# Changes to a minibinder against a NusA-like factor

The target is the NusA-like transcription termination signal-binding factor of a Thermoplasmata archaeon, possibly a single domain of it.

Target sequence: MSELKLDLQAIETIALFERFTRVPATDYIETGRAVYFVVPAGSMRKLKDNRGLERLSQKMGKTVRMVEIRDQPEAFLKSLFWQYGVEEATVEETPDGLVGRVRVSPLRKGRAIGKGGENLKALRVLAKRHAGIVSIHLE

Starting minibinder: MKFDFDEKDYKELEEIREFYKENKKKLSPELKRTFFRLVMIQIFQMNHERFDKEIYKRYGVKDSSELGEYLLENPEEVKKFAKENLGGN

Predicted starting complex, target first:
Amino acid sequence: MSELKLDLQAIETIALFERFTRVPATDYIETGRAVYFVVPAGSMRKLKDNRGLERLSQKMGKTVRMVEIRDQPEAFLKSLFWQYGVEEATVEETPDGLVGRVRVSPLRKGRAIGKGGENLKALRVLAKRHAGIVSIHLE
Amino acid sequence: MKFDFDEKDYKELEEIREFYKENKKKLSPELKRTFFRLVMIQIFQMNHERFDKEIYKRYGVKDSSELGEYLLENPEEVKKFAKENLGGN
Repeated sequence: MSELKLDLQAIETIALFERFTRVPATDYIETGRAVYFVVPAGSMRKLKDNRGLERLSQKMGKTVRMVEIRDQPEAFLKSLFWQYGVEEATVEETPDGLVGRVRVSPLRKGRAIGKGGENLKALRVLAKRHAGIVSIHLE
Repeated sequence: MKFDFDEKDYKELEEIREFYKENKKKLSPELKRTFFRLVMIQIFQMNHERFDKEIYKRYGVKDSSELGEYLLENPEEVKKFAKENLGGN
């Protein structure tokens, strides 16, 4: 089930996030420009300010983002794309597995995809790992 | 501790144990706490995955999301579930 390999880098990265934010992340994925931490539901409301995230972002040289875990695949898909202005997210069961369809703010779609598609690829990994979603169509 | 592991689960646990043996001197107390928390999450997922079909039928749910919702809505069942199915993690 879990695809996160527990190696020294993973433990150090998650511990660093926890130290700076006091949020116990359970997973992460790193791209060239961003690091996503999977966190318990409600974690964003519990943060008093963004200083921990900003300090961690400066230390890592990357944008640090949180993705709140959700029990329902559609809700998790919305969590993955919330900072790109998610307008609609649906999940359809197909013979090949769960397929997600996401519409985001048109002005933010390019950022959601990322250079060479790397951001979308990372979000697809998290969607498969935590919600069983085998593909995402970004509209 | 009551865990029902298959051969794949034992291999994953052994990999985690070997990692710990090789790296324990490199793990500060803070990193050990994070590491042990993550290990327990993975064991819970392994154990939960092994119970999924049988436990889901017992509680009348389809998956882990519905089981989680059931336990949240029935708080007195949480301690009983943990004792009977997870060995009191």

None of these binders was made or assayed, and all structures and binding effects are predictions.

Step 1. The starting design received F19A/R37H/E49A/D52E. Binder F19 had rested on target D7, L8 and I11, while R37 made a salt bridge with target E18 and hydrogen-bonded to the backbone of P24 and A25. The other two had no steady contact. The variant was predicted to bind more weakly and could not be placed reliably. Losing the phenyl ring or the long, charged arginine could each explain that.

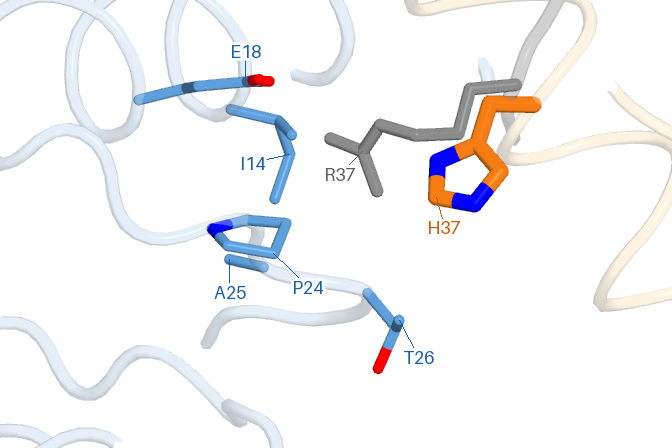
R37H near target E18, P24 and A25, with the old side chain gray, the new one orange and target residues blue. Only one of the repeated predictions is pictured each time, with dashes for its possible hydrogen bonds; only those that persist from model to model count as bonds in the text.

Step 2. L27Y/Q42F changed a loop leucine that grazed target L8 and a second-helix glutamine that lay against target L6 and hydrogen-bonded to the L4 backbone. Computed binding went down. Y27 packed against L8 and F42 against L4 and L6, but phenylalanine cannot make the hydrogen bond, and the added packing perhaps failed to compensate.

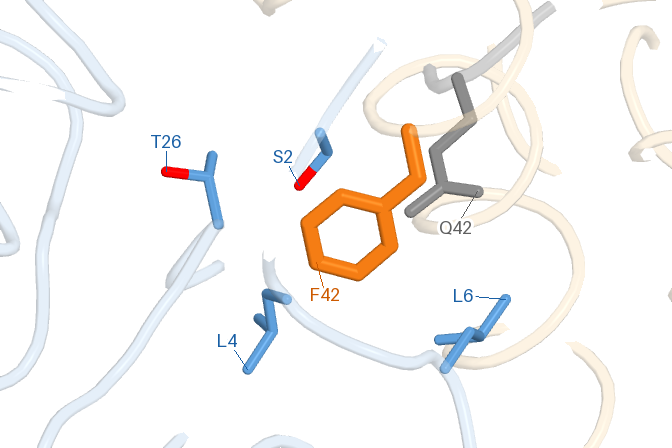
Q42F beside target L4 and L6.

Step 3. In D4E/Q42R/H48Y/E69K, only Q42 had held a steady contact, with target L4 and L6. The modelled interface deteriorated. R42 kept the backbone hydrogen bond but no longer packed against L6, suggesting that this position needs to do both, although the other changes may have contributed.

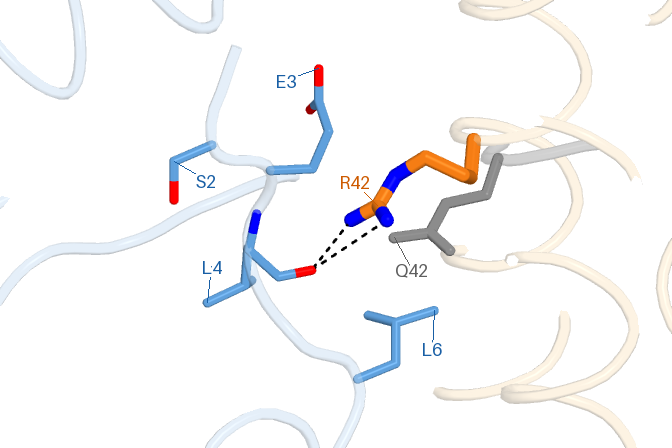
Q42R with target E3, L4 and L6.

Step 4. T34Y/R37M replaced both binder residues that engaged target E18, the threonine having also nestled against target I11, I14 and A15. This was expected to be a much weaker binder, and no dependable complex emerged. Tyrosine was probably too large for the threonine's place, and methionine offers neither arginine's charge nor its hydrogen-bond donors.

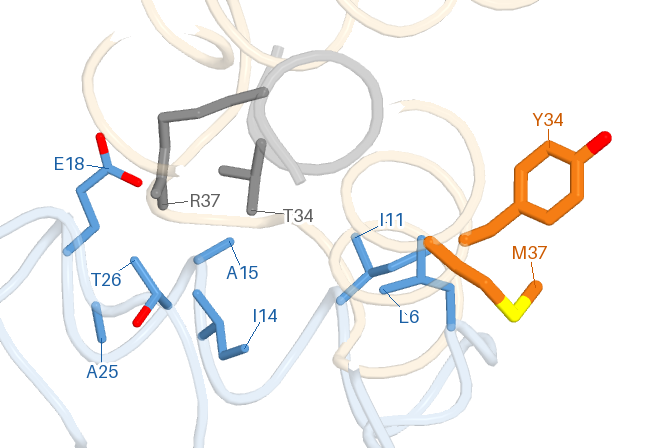
R37M and T34Y near target I14, A15 and E18, with the variant laid onto the earlier pose.

Step 5. E30D/T34I/E49Q/S65D altered the glutamate paired with target R19, the threonine bonded to target E18, and two residues without steady contacts. Computed binding fell, and the binder's position became uncertain. Aspartate keeps the charge with less reach, and isoleucine keeps the branching without the hydroxyl, so either polar link may have suffered.

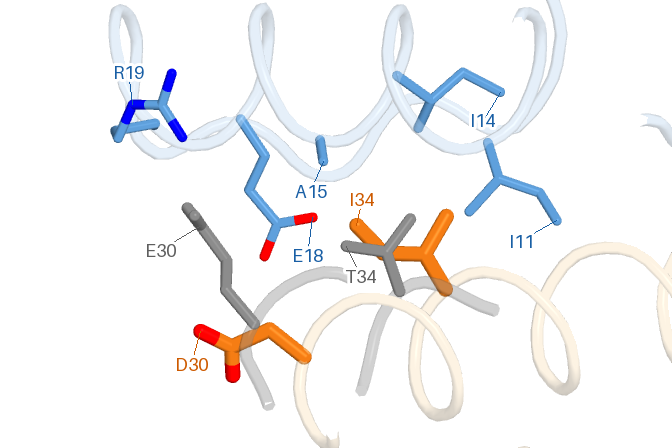
T34I and E30D facing target A15, E18 and R19.

Step 6. F19Y/I41V changed the first-helix ring lying on target D7, L8 and I11 and the second-helix isoleucine lying on target T26. The design was predicted to bind much more tightly and became the parent sequence. Y19 still touched D7 and I11 and now hydrogen-bonded to the L8 backbone, while V41 stayed on T26. The new bond or an easier fit for the smaller valine might have been responsible.

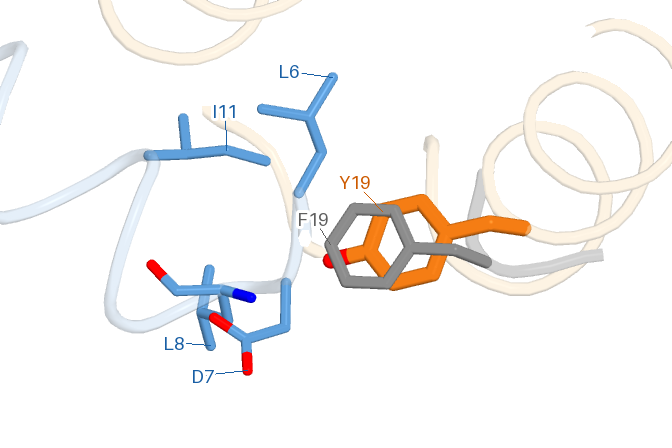
F19Y against target D7, L8 and I11.

Step 7. Y19W/R37L/H48L/E49V replaced the tyrosine beside target D7, L8 and I11 and the arginine paired with target E18, along with two residues making little or no contact. The modelled interface deteriorated sharply, leaving no trustworthy arrangement. Leucine cannot supply the arginine's polar interactions, and tryptophan may have crowded its site.

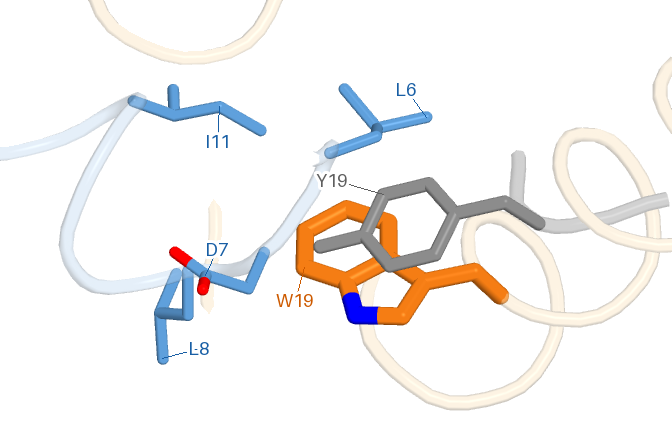
Y19W near target D7, L8 and I11.

Step 8. Before L38E/H48F, the leucine sat among target L6, I14 and T26, and the histidine had no steady partner. Computed binding went down steeply. The binder shifted, with E38 against target L6, I11 and I14 and F48 on P24. Binder E30 lost its salt bridge, R37 its bond to the P24 backbone, and Y19 its packing with I11. Placing a carboxylate on a hydrophobic patch was the likely cause.

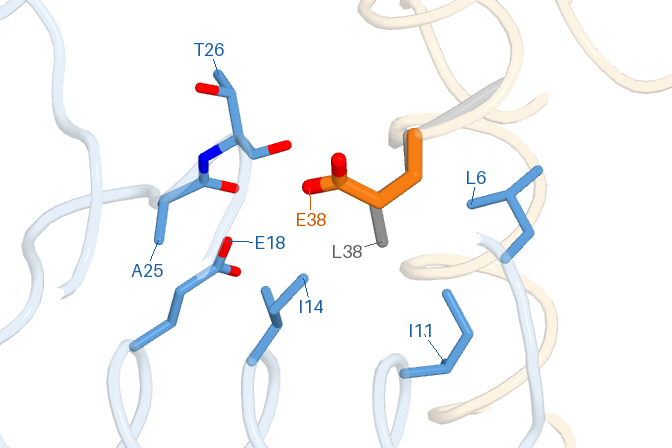
L38E among target L6, I11, I14 and T26.

Step 9. D9E/L31S/F35T/H48Y included two second-helix residues that covered target I11, with L31 also touching E12; the others had no steady contact. The variant was predicted to bind far more weakly, and its placement was unreliable. Two small polar side chains presumably left I11 poorly covered.

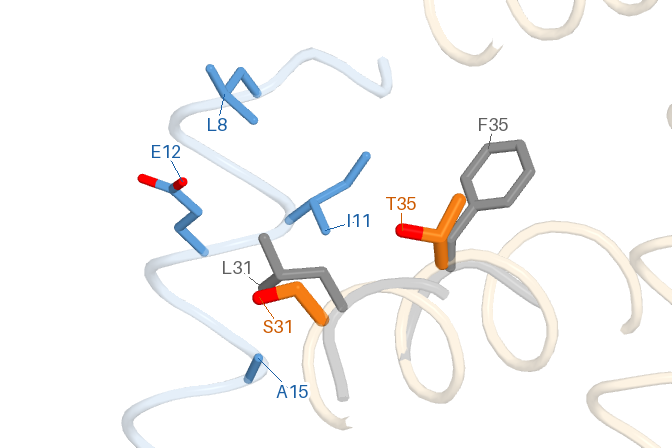
L31S and F35T near target I11 and E12.

Step 10. K8I/F35L/R37K/E49Q changed the ring on target I11, the arginine spanning target E18, P24 and A25, and two peripheral residues. A much weaker binder was expected, with no convincing binding mode. Lysine retains the charge but lacks the branched guanidinium that can hold a carboxylate and backbone carbonyls together. The smaller L35 may also have mattered.

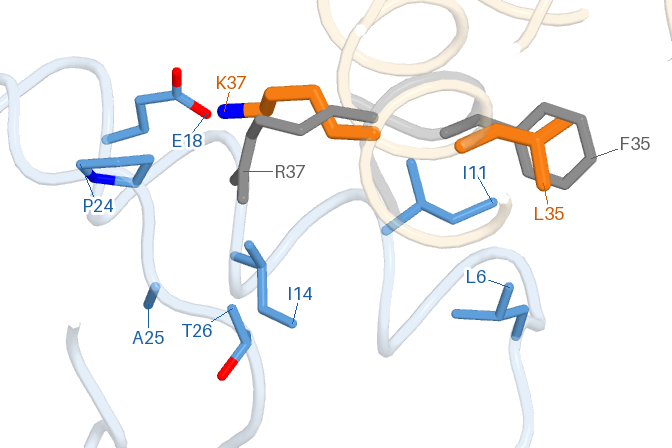
R37K and F35L near target I11, E18 and P24, with the variant superimposed on the earlier pose.

Step 11. Y19F/L31E/N47D/R50K removed the hydroxyl bonded to the target L8 backbone and replaced the leucine on target I11 and E12. N47 had no steady contact, and R50 only brushed target D71. The modelled interface improved, and this became the parent sequence. F19 again packed against D7, L8 and I11, and E31 lay against E12 and A15, despite sharing E12's charge. Binder N23 and L27 closed on target L8, and T34 gained a hydrogen bond to E18 while leaving I11. This resettling may explain the gain, which no single change could claim, and the tyrosine's hydrogen bond was evidently dispensable.

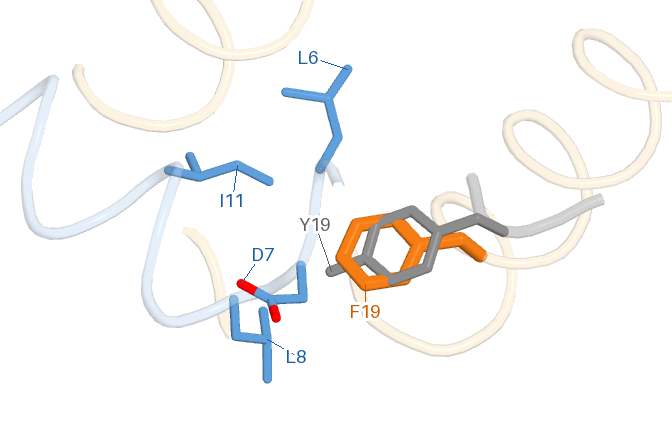
Y19F against target D7, L8 and I11.

Step 12. M46I/N85D changed residues in a loop and the last helix, neither in steady contact with the target. Computed binding stayed about level, and the parent sequence was kept. The new side chains found no partners either, and a salt bridge appearing between binder K50 and target D71 brought no evident benefit.

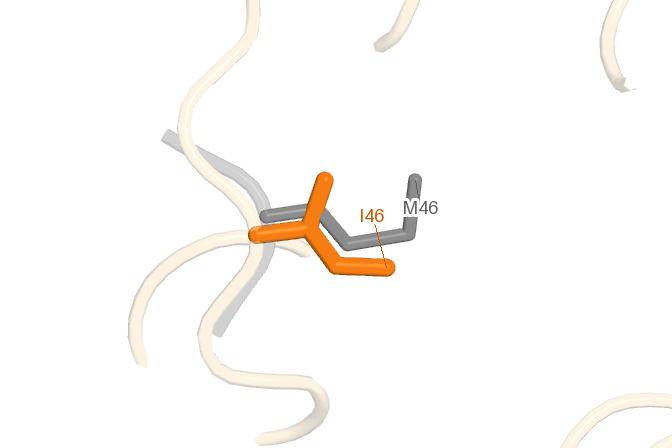
M46I, with no target residue close enough to draw.

Step 13. N23F/L27M/E30D/R37E altered two residues resting on target L8 and those forming salt bridges with target R19 and E18. The design was predicted to bind much more weakly, and its orientation was unresolved. A glutamate at 37 would repel E18, which seemed the likeliest culprit among several.

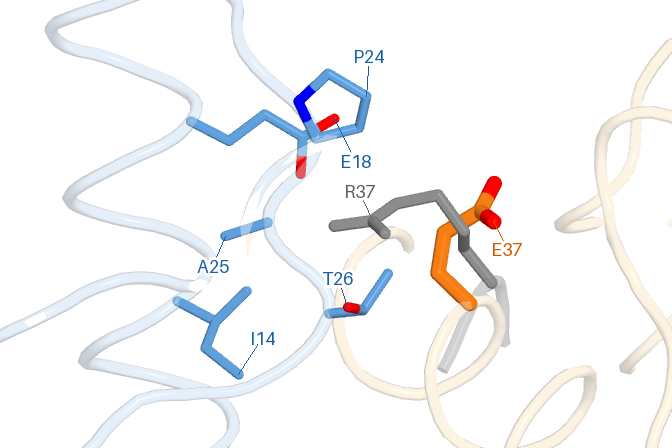
R37E near target E18, P24 and A25, with the variant overlaid on the earlier pose.

Step 14. Of the residues changed in Y10E/V41L/D47L/K62P, only V41 had a steady contact, with target T26. Computed binding dropped substantially. L41 still touched T26, and binder L27 came away from target L8, but the contacts did not explain so large a loss. The proline or the loss of Y10 might have disturbed the binder's own fold.

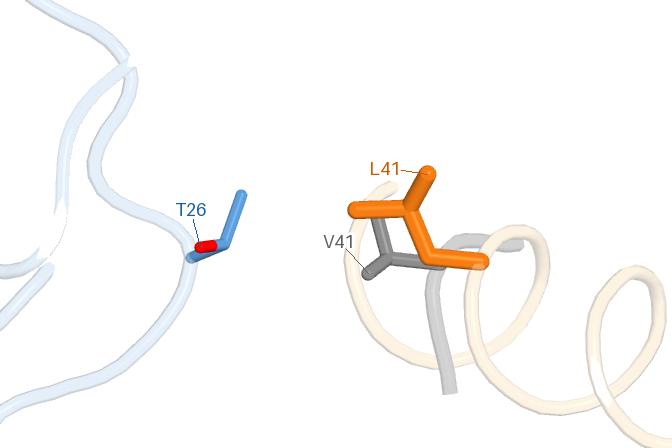
V41L beside target T26.

Step 15. D4E/E14K changed two binder residues near the N-terminus that had no steady target contact. The modelled interface was essentially unchanged, so the parent sequence stood. Both replacements stayed clear of the target, which probably explained why even a charge reversal was tolerated.

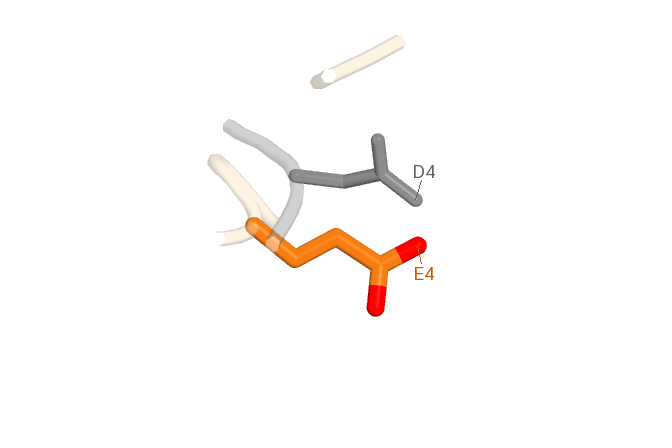
D4E, with no target residue near enough to show.

Step 16. K8R/E30T/L38F/V39I replaced the partner of target R19, the leucine among target L6, I14 and T26, and two residues that skimmed target M1 and L6. The result was expected to be a far weaker binder and could not be positioned with confidence. Threonine cannot form the salt bridge, and phenylalanine may have overfilled the leucine's space.

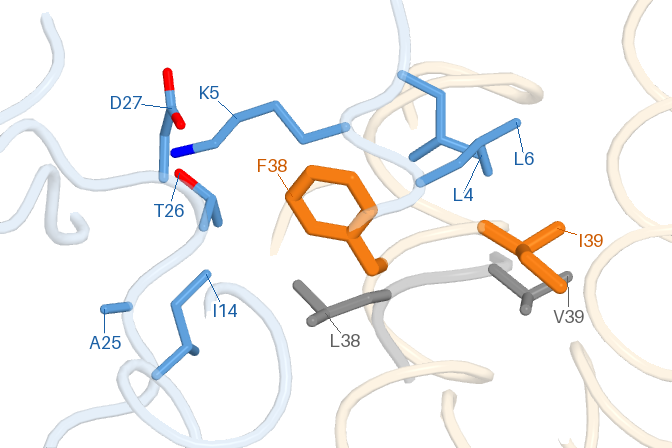
L38F and V39I near target L6, I14 and T26.

Step 17. In F19Y/E30R/E31D/Q42Y, the original side chains had met the target at D7, L8 and I11 (F19), R19 (E30), E12 and A15 (E31), and L4 and L6 (Q42). Computed binding went down heavily, with no well-defined complex. Tyrosine at 19 had been accommodated before, so suspicion fell more on R30 facing another arginine, or on a ring again displacing Q42.

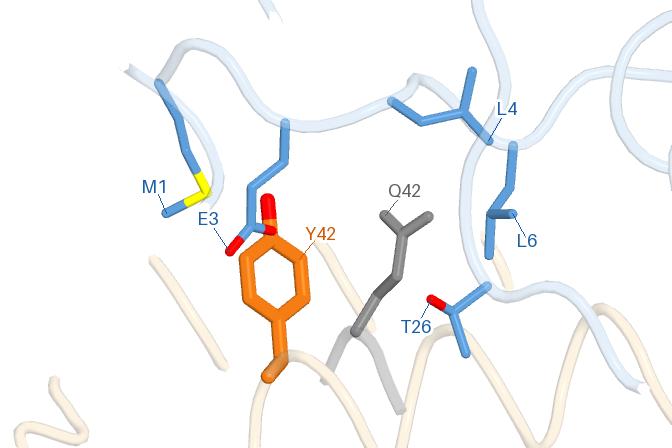
Q42Y near target L4 and L6, with the variant placed on the earlier pose.

Step 18. F19Y/E30Q/F35Y/V41S changed the two rings on target I11, the glutamate paired with target R19 and the valine on target T26. The variant was predicted to bind more weakly. Y19 bonded to the L8 backbone but left I11, which Y35 still touched. Q30 turned to target A15 and its backbone, and S41 scarcely reached T26. The missing salt bridge and thinner packing probably outweighed the new hydrogen bonds.

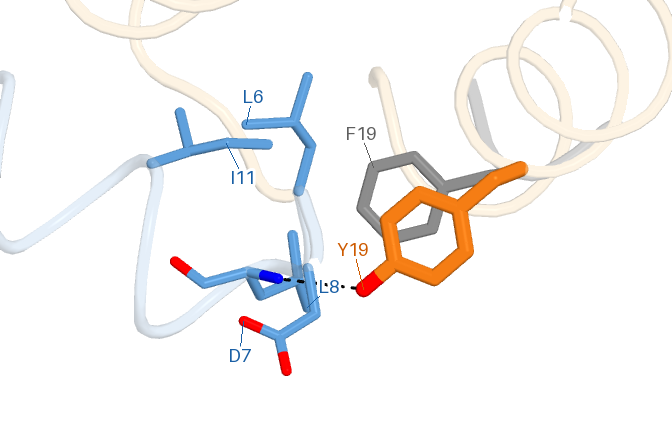
F19Y beside target D7, L8 and I11.

The best design overall came from step 11 and differed from the start by L31E/I41V/N47D/R50K. It was predicted to bind much more tightly than the starting design, with a confidently modelled interface.

Final sequence: MKFDFDEKDYKELEEIREFYKENKKKLSPEEKRTFFRLVMVQIFQMDHEKFDKEIYKRYGVKDSSELGEYLLENPEEVKKFAKENLGGN

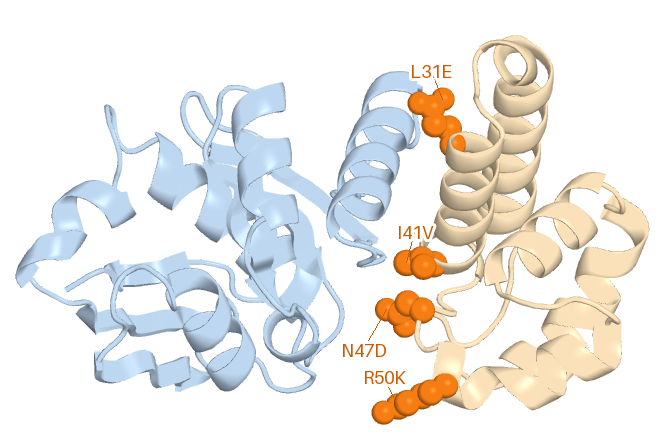
The final complex, with the target pale blue, the binder pale orange and side chains that differ from the start as orange spheres.

The predictions favored a binder that covers the target's hydrophobic L6, L8, I11 and I14 and meets the neighboring charges with well-matched partners. For the cover, they favored phenylalanine or tyrosine at binder position 19, phenylalanine at 35 and leucine at 38, with N23 and L27 against target L8 and valine at 41 on target T26. Position 31 accepted either leucine or glutamate.

On the polar side, they favored arginine at 37 for target E18 and the P24 and A25 backbone, glutamate at 30 for R19, a small threonine at 34 beside E18, and glutamine at 42 to bond to the L4 backbone while packing against L6. Every variant that replaced one of these lost computed binding, though always with other changes present. The predictions argued against charge or extra bulk at 38, small polar residues at 35 and 41, like charges opposite E18 or R19, and giving up a polar anchor for more hydrophobic contact.